Interviewer: How does a nanobody grip a helical surface where oily side chains sit among acids and lysines? That is the problem posed by AriR, a two-component-system connector protein from Enterobacterales.

The target sequence is MDSGEDDNEKILELIGSIARKLLSQKGIARKDDLINALEFLSKSTADPRVRENSIRAIQMLSDRIH

The starting nanobody is QVQLQESGGGLVQAGGSLRLSCAASRSISRFSTLNWYRQPPGMQRELVATILSNGFTMYADSVKGRFTISRDRARNTVYLQMNSLKPEDTGVYYCNADPRRSGSTEATDYWGQGTQVTVSS

The two are predicted to dock like this:
């Protein structure tokens, strides 16, 4: 059973949770801030699932780099 | 070119507190992130705390709720307040400044020389 849609939902939920924290603290959630926060999470977490989801979230956000 | 110098390390008993400082030779407002890393004895350096250019903070799970990163832009200084210290917090603590803009042209991170923190039981 392929769970690709569940993976995308988890990635979007992660992005949303970070964006919500940025908005609550700073009133705006810029893409660069989201990417920097996700990079921190990928480097600092002990949970391999969180690490993988953070990396995939960065990839999803970076699709429109140019 | 930016130089970073850590201070405030030392020997402290478990449960105690310590405040690390990192003085920068230039304005800290130019960096996309300012970070604290630590290197426990015999282990790889690990990321502990970050403060983004907009002031947003994040922490490793192992220190969340006990450590607080902050900055004083007027003094070009980054701080790490460490409370409820445990023996596993022992290590060399490094200040790190990441150049602006994720995904930008290569720019080398700046590192301090480190300050030793030792937490005894």
């Amino acid at each position: 059973m392929d769970s690709g849609e569940d993976d995308n939902e988890k990635i979007l939920e992660l992005i949303g949770s970070i964006a919500r924290k940025l908005l609550s603290q700073k009133g705006i959630a810029r893409k660069d801030d989201l990417i920097n926060a996700l990079e921190f999470l990928s480097k600092s977490t002990a949970d391999p699932r969180v690490r993988e989801n953070s990396i995939r979230a960065i990839q999803m956000l970076s699709d429109r780099i140019h | 070119q930016v130089q970073l110098q850590e201070s405030g390390g030392g020997l402290v008993q478990a449960g105690g507190s310590l405040r690390l400082s990192c003085a920068a030779s230039r304005s800290i407002s130019r960096f996309s992130t300012l970070n604290w890393y630590r290197q426990p004895p015999g282990m790889q350096r690990e990321l502990v705390a970050t403060i983004l250019s907009n002031g947003f903070t994040m922490y490793a799970d192992s220190v969340k709720g006990r450590f607080t990163i902050s900055r004083d832009r007027a003094r070009n200084t980054v701080y790490l307040q460490m409370n409820s210290l445990k023996p596993e917090d022992t290590g060399v603590y490094y200040c790190n400044a990441d150049p602006r803009r994720s995904g930008s042209t290569e720019a080398t991170d700046y590192w301090g020389q480190g300050t030793q923190v030792t937490v005894s039981s």

Designer: It has to cover the oily parts without stranding the charges. Every structure here, and every shift in binding, is computed rather than measured. Numbering runs sequentially along each chain, not by an antibody scheme. The starting nanobody, our working design, has no reliable modelled placement on the target.

Interviewer: The first step puts glutamine in place of the binder's Thr57, valine in place of Met58 and leucine in place of Ser102. Is that an improvement?

Designer: No, a predicted step backward, so it is dropped. Two changes lie in CDR2 and one in CDR3, but neither version docks convincingly, so contacts offer no explanation.

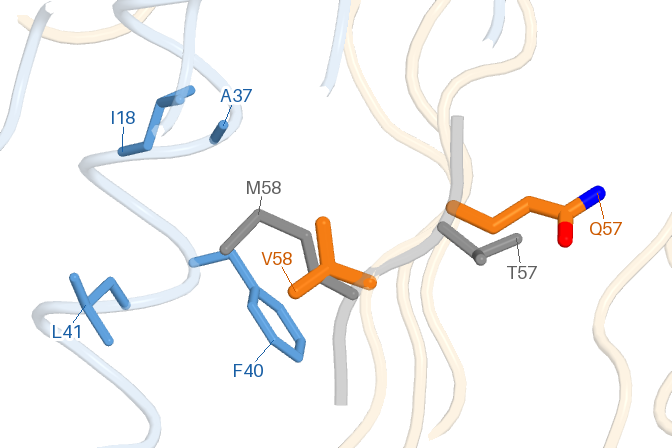
Valine in place of Met58 and glutamine in place of Thr57 by target Ile18, Ala37, Phe40 and Leu41, with old side chains gray, new ones orange and target residues blue. Only one of the repeated predictions is pictured each time, with dashes for its possible hydrogen bonds; some don't hold up in repeat predictions, and the text doesn't count them.

Interviewer: Aspartate in place of Phe56, lysine in place of Arg101: stronger, weaker or unchanged?

Designer: Weaker, by prediction, and not kept. CDR2 trades a ring for a charge while CDR3 stays positive, but the placement remains too uncertain to blame either.

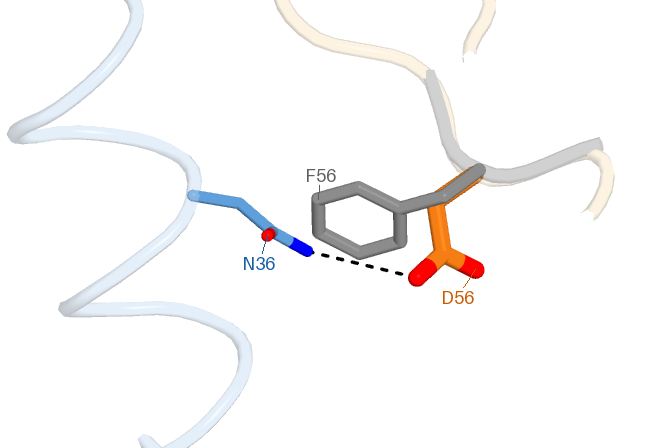
Aspartate in place of Phe56 near target Asn36, with the old binder laid onto the new pose.

Interviewer: Suppose we put threonine in place of Ser32 and isoleucine in place of Thr50?

Designer: Binding is expected to weaken, so the working design stays. These changes add bulk to CDR1 and CDR2, again with no trustworthy contacts to interpret.

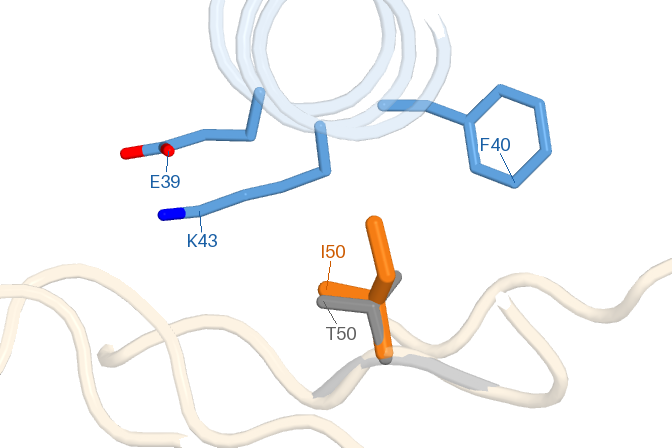
Isoleucine in place of Thr50 near target Glu39, Phe40 and Lys43, with the old binder laid onto the new pose.

Interviewer: Could tyrosine in place of Phe56 tighten the hold?

Designer: No, the predicted hold stays similar. A pose does emerge, with the ring against target Leu22 and Gln25, but the change is not carried forward.

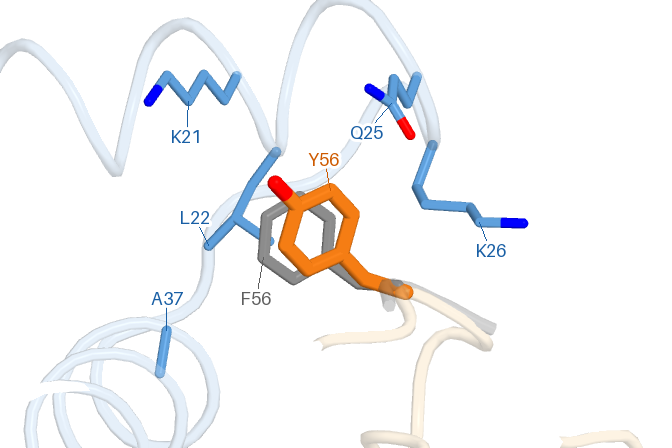
Tyrosine in place of Phe56 among target Lys21, Leu22, Gln25, Lys26 and Ala37.

Interviewer: Do isoleucine in place of Leu52 and arginine in place of Tyr59 improve matters?

Designer: Yes, a predicted improvement, and this becomes the working design. CDR2 now has a definite seat, with Ile52 against target Asn36 and Ala37 and Arg59 grazing target Phe40. Neither change can be credited alone.

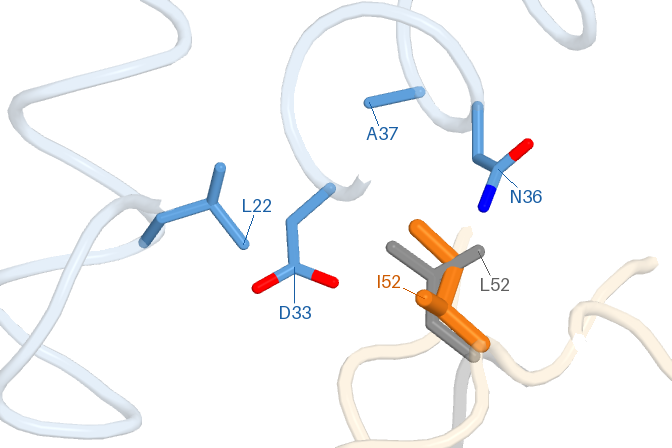
Isoleucine in place of Leu52 beside target Leu22, Asp33, Asn36 and Ala37.

Interviewer: How would you classify leucine in place of Ile52, phenylalanine in place of Arg59 and arginine in place of Asp98?

Designer: As a stronger binder in the model, so all three stay. Position 52 shifts from target Asn36 and Ala37 to Asp33, while 59 still only brushes Phe40. In CDR3, Asp98 had no lasting contact, whereas arginine forms a salt bridge with target Glu39, though near the like charge of Lys43. The binder's Asn54 also comes to rest on target Lys26. Any of these could contribute.

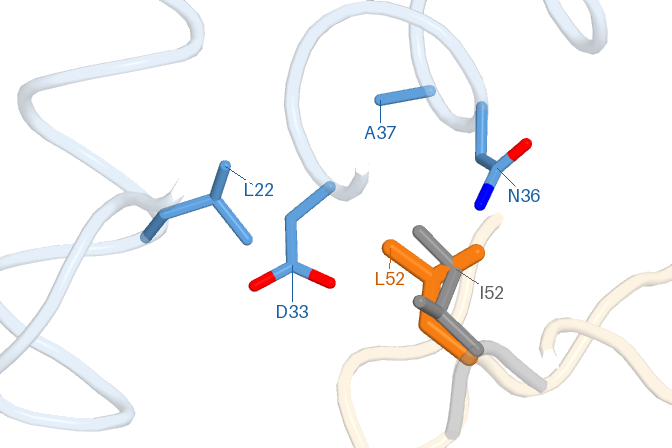
Leucine in place of Ile52 beside target Leu22, Asp33, Asn36 and Ala37.

Interviewer: What happens with threonine in place of Asn54 and tyrosine in place of Phe59?

Designer: Predicted binding falls sharply, and both are discarded. Asn54 lay against target Lys26 and hydrogen-bonded to Asp33, while Phe59 hardly met Phe40. The variant has no dependable pose. Losing the amide is a plausible cause, though this step doesn't isolate it.

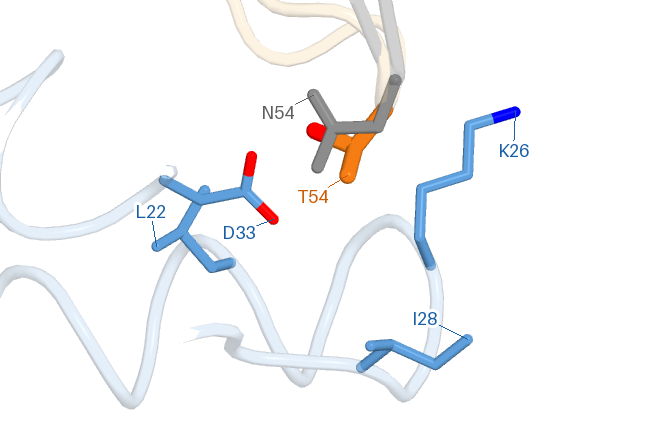
Threonine in place of Asn54 near target Leu22, Lys26, Ile28 and Asp33.

Interviewer: Might glutamine in place of Arg98 give a firmer grip?

Designer: Yes, the modelled grip is firmer, and we keep it. The salt bridge to target Glu39 goes, as does the contact between binder Asn54 and target Lys26. Glutamine merely skims Glu39 and Lys43. I infer that a neutral group suits a spot between opposite charges, where attraction to one brings repulsion from the other.

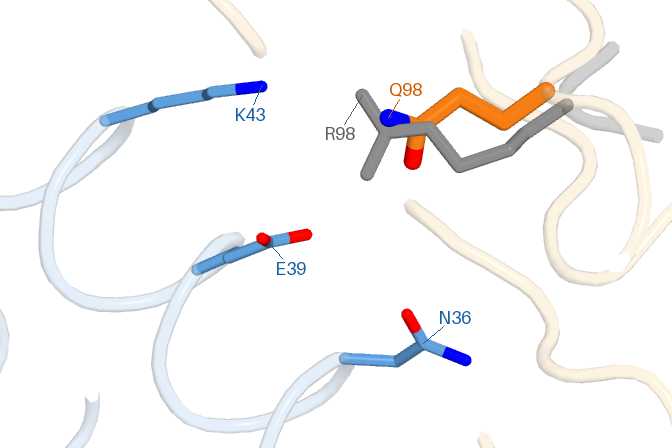
Glutamine in place of Arg98 near target Asn36, Glu39 and Lys43.

Interviewer: Is isoleucine in place of Leu52, on its own, an advance?

Designer: No, it is a large predicted setback, so leucine stays. Both pack against target Asp33 and Asn36, so the contacts don't explain it. Branching nearer the backbone may fit less well here, although isoleucine was part of an earlier gain in a different setting.

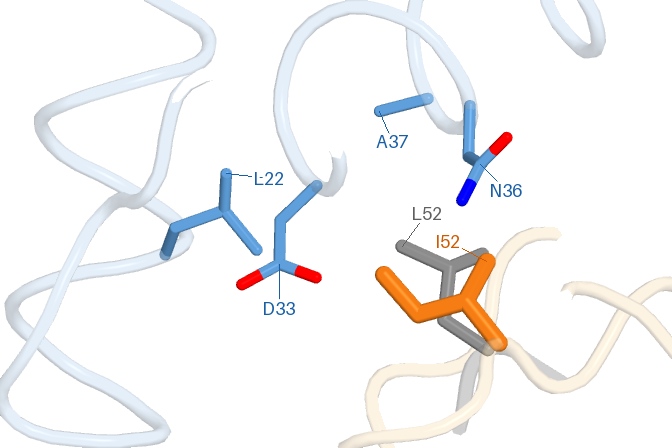
Isoleucine in place of Leu52 by target Leu22, Asp33, Asn36 and Ala37.

Interviewer: Where do tyrosine in place of Thr50, serine in place of Asn54 and tyrosine in place of Phe56 fall?

Designer: Among the much weaker binders, as computed, so none is kept. Thr50 sat on target Phe40, Asn54 bonded to Asp33, and Phe56 covered Lys21, Leu22 and Gln25. With all three altered, the pose becomes uncertain and the blame can't be divided.

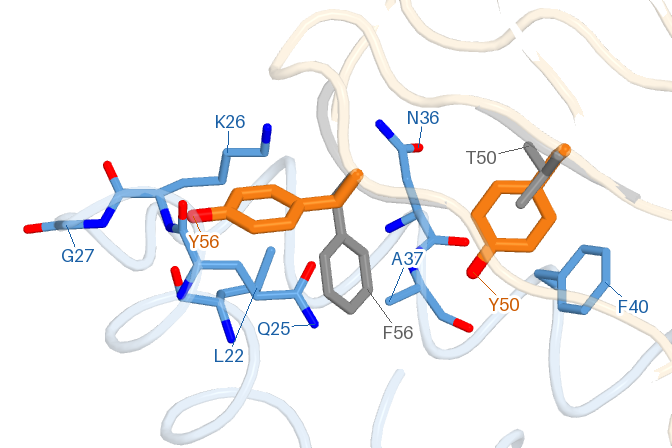
Tyrosine in place of both Phe56 and Thr50 near target Leu22, Gln25, Asn36 and Phe40, with the variant laid onto the earlier design's pose.

Interviewer: Suppose the only change is glutamine in place of Asn54?

Designer: Binding is expected to weaken greatly, so asparagine remains. It both packs against target Asp33 and hydrogen-bonds to it, whereas glutamine leaves no clear pose. The amide is the same but one carbon farther out, which suggests that reach matters as much as chemistry.

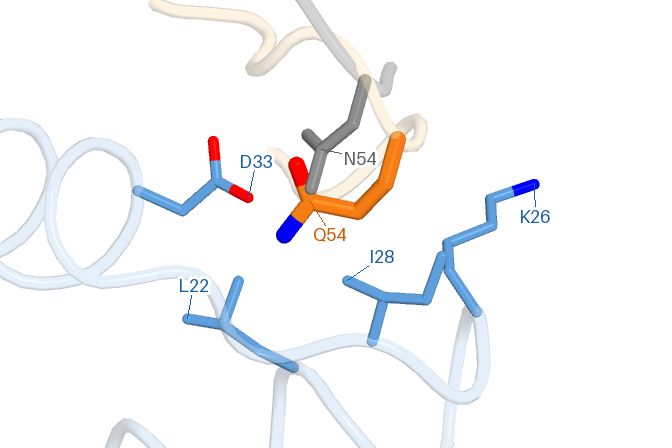
Glutamine in place of Asn54 near target Leu22, Lys26, Ile28 and Asp33.

Interviewer: Could threonine in place of Phe56 and phenylalanine in place of Met58 hold more tightly?

Designer: No, the predicted hold is far looser, and we drop them. Phe56 covered the target's Leu22 patch, and flexible Met58 lay across its Ala37 and Phe40. Shrinking one and stiffening the other may spoil that fit, as no reliable placement survives.

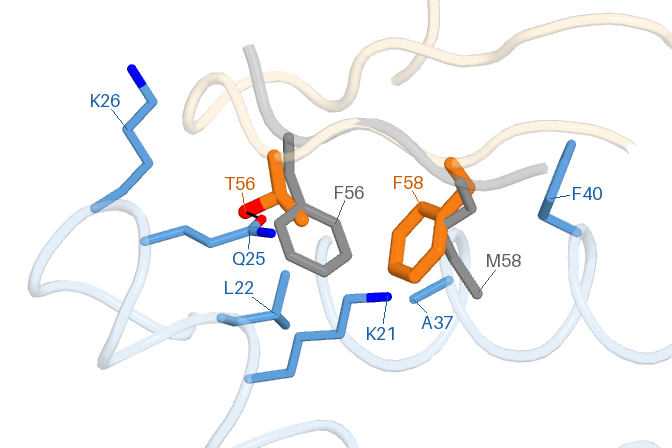
Threonine in place of Phe56 and phenylalanine in place of Met58 near target Lys21, Leu22, Gln25, Ala37 and Phe40.

Interviewer: Is isoleucine in place of Ser32 any better?

Designer: No, it is predicted to be far worse and is set aside. This CDR1 serine only grazes target Asn36, yet isoleucine unsettles the whole pose. Perhaps there is little room for bulk.

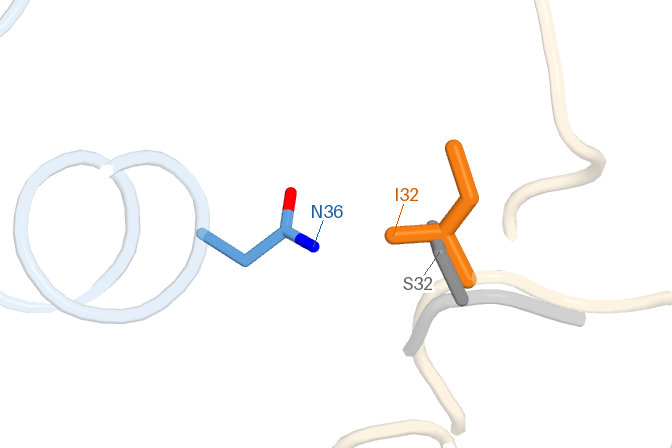
Isoleucine in place of Ser32 near target Asn36.

Interviewer: Histidine in place of Phe56: stronger, weaker or the same?

Designer: Much weaker in the prediction, so phenylalanine stays. Histidine exchanges packing on target Lys21, Leu22 and Gln25 for Leu22, Lys26 and Asp33, and hydrogen-bonds to Gln25 and the Ile28 backbone. Meanwhile, binder Leu52 loses target Asp33. The new bonds apparently don't repay the loss of a larger, oilier ring.

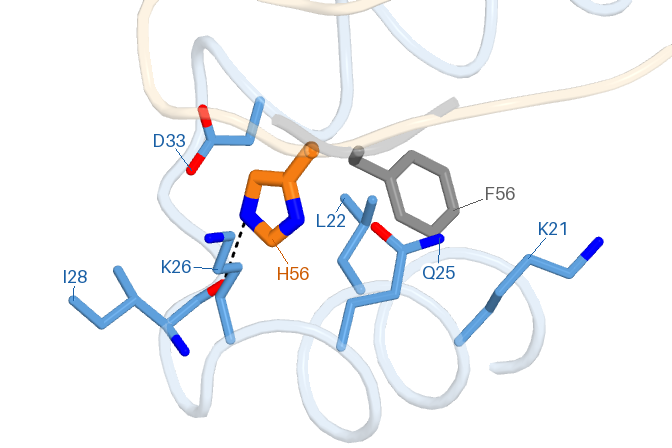
Histidine in place of Phe56 among target Lys21, Leu22, Gln25, Lys26, Ile28 and Asp33.

Interviewer: What follows from glutamine in place of Ser32, tyrosine in place of Thr50 and phenylalanine in place of Gly55?

Designer: A steep predicted loss, so the working design stands. Ser32 brushed target Asn36, Thr50 rested on Phe40, and Gly55 skimmed Lys26. All three grow and the pose is no longer credible, possibly through crowding.

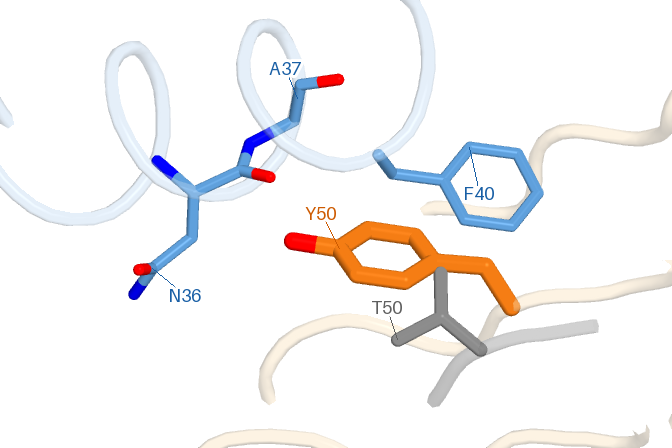
Tyrosine in place of Thr50 near target Asn36, Ala37 and Phe40.

Interviewer: Could glycine in place of Ser32 strengthen the hold?

Designer: Yes, the computed hold is tighter, and glycine joins the working design. Its touch on target Asn36 remains faint, but in CDR3, Arg101 now packs against target Asp32 and Ser102 hydrogen-bonds to it. Removing a side chain may let the neighboring loop settle, consistent with the poor showing of larger residues here.

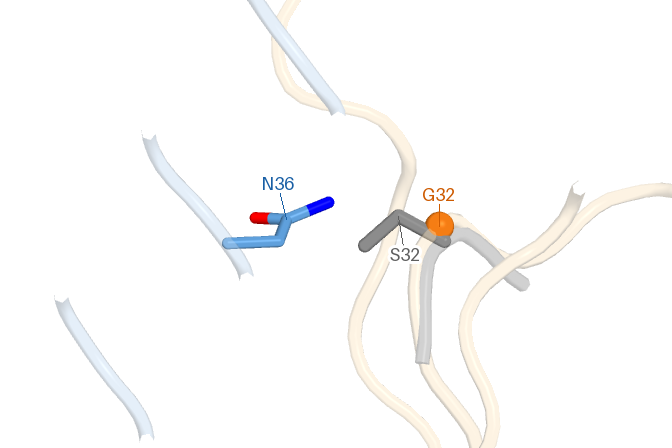
Glycine in place of Ser32 near target Asn36.

Interviewer: Do threonine in place of Leu52 and glycine in place of both Phe56 and Ser102 improve on that?

Designer: No, they are a big step back in the model and are rejected. They remove the leucine on target Asp33 and Asn36, the ring over Leu22 and the hydroxyl bonded to Asp32. No convincing pose remains, and the losses can't be separated.

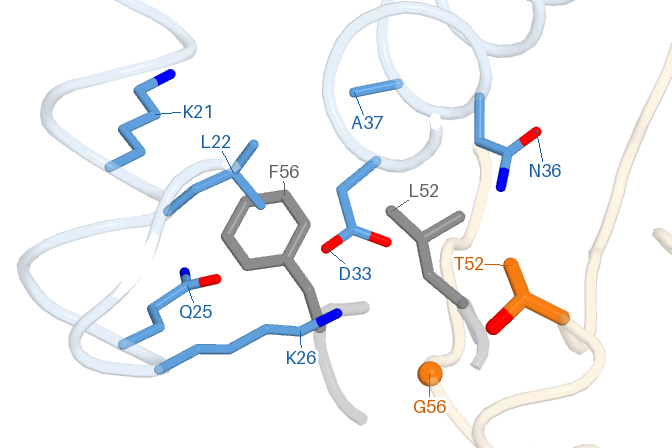
Threonine in place of Leu52 and glycine in place of Phe56 near target Lys21, Leu22, Gln25, Asp33 and Asn36.

Interviewer: And how do you sort isoleucine in place of Leu52 with arginine in place of Gln98?

Designer: Predicted weaker, so neither is adopted. Isoleucine adds target Ala37 to Asp33 and Asn36. Arginine turns a glancing contact into a salt bridge with target Glu39, again close to Lys43. However, binder Arg101 and Ser102 both let go of target Asp32. The result agrees with the earlier single changes at 52 and 98.

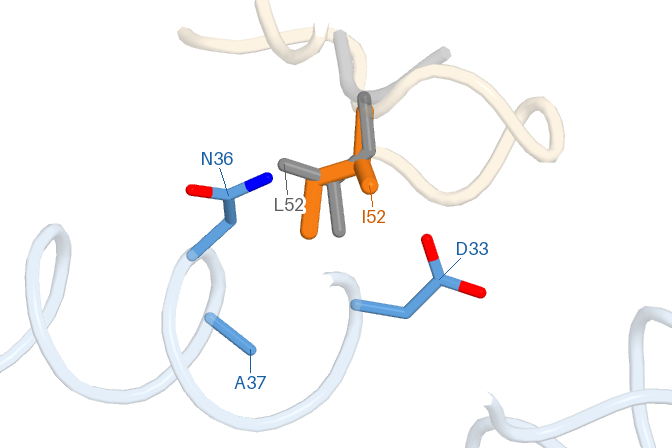
Isoleucine in place of Leu52 beside target Asp33, Asn36 and Ala37.

Interviewer: Which design comes out best overall?

Designer: The one with glycine in place of Ser32, phenylalanine in place of Tyr59 and glutamine in place of Asp98. It is predicted to bind far better than the start, with moderate confidence in its interface.

Its sequence is QVQLQESGGGLVQAGGSLRLSCAASRSISRFGTLNWYRQPPGMQRELVATILSNGFTMFADSVKGRFTISRDRARNTVYLQMNSLKPEDTGVYYCNAQPRRSGSTEATDYWGQGTQVTVSS

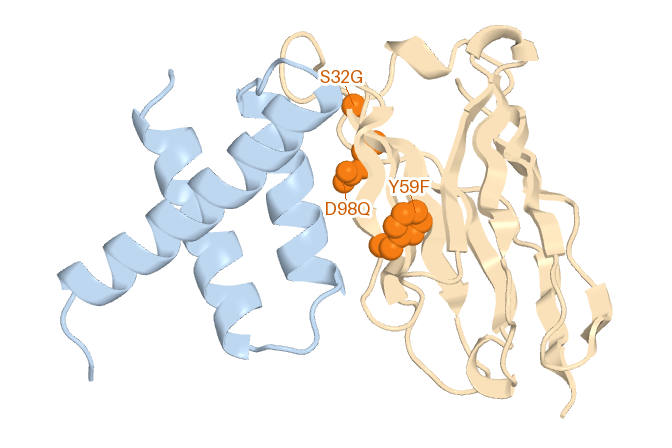
The whole final complex, with the target pale blue, the binder pale orange and the side chains that differ from the start as orange spheres.

Interviewer: So what does this target want from a binder?

Designer: The predictions favor a closely fitted CDR2: an oily ring at 56 over target Lys21, Leu22 and Gln25, leucine at 52 against Asp33 and Asn36, and asparagine at 54 bonding to Asp33. The binder's Thr50, Met58 and framework Leu47 gather around target Phe40, and its Thr33 rests on Asn36, though none of these is tested alone. In CDR3, Arg101 packs on target Asp32 and Ile35 and pairs with Glu39, while Ser102 bonds to Asp32.

At the binder's edges, the models prefer glycine at 32 and neutral glutamine at 98. They argue against bulk at 32, isoleucine at 52, a longer amide at 54, histidine at 56, and a positive charge at 98 beside the target's Lys43.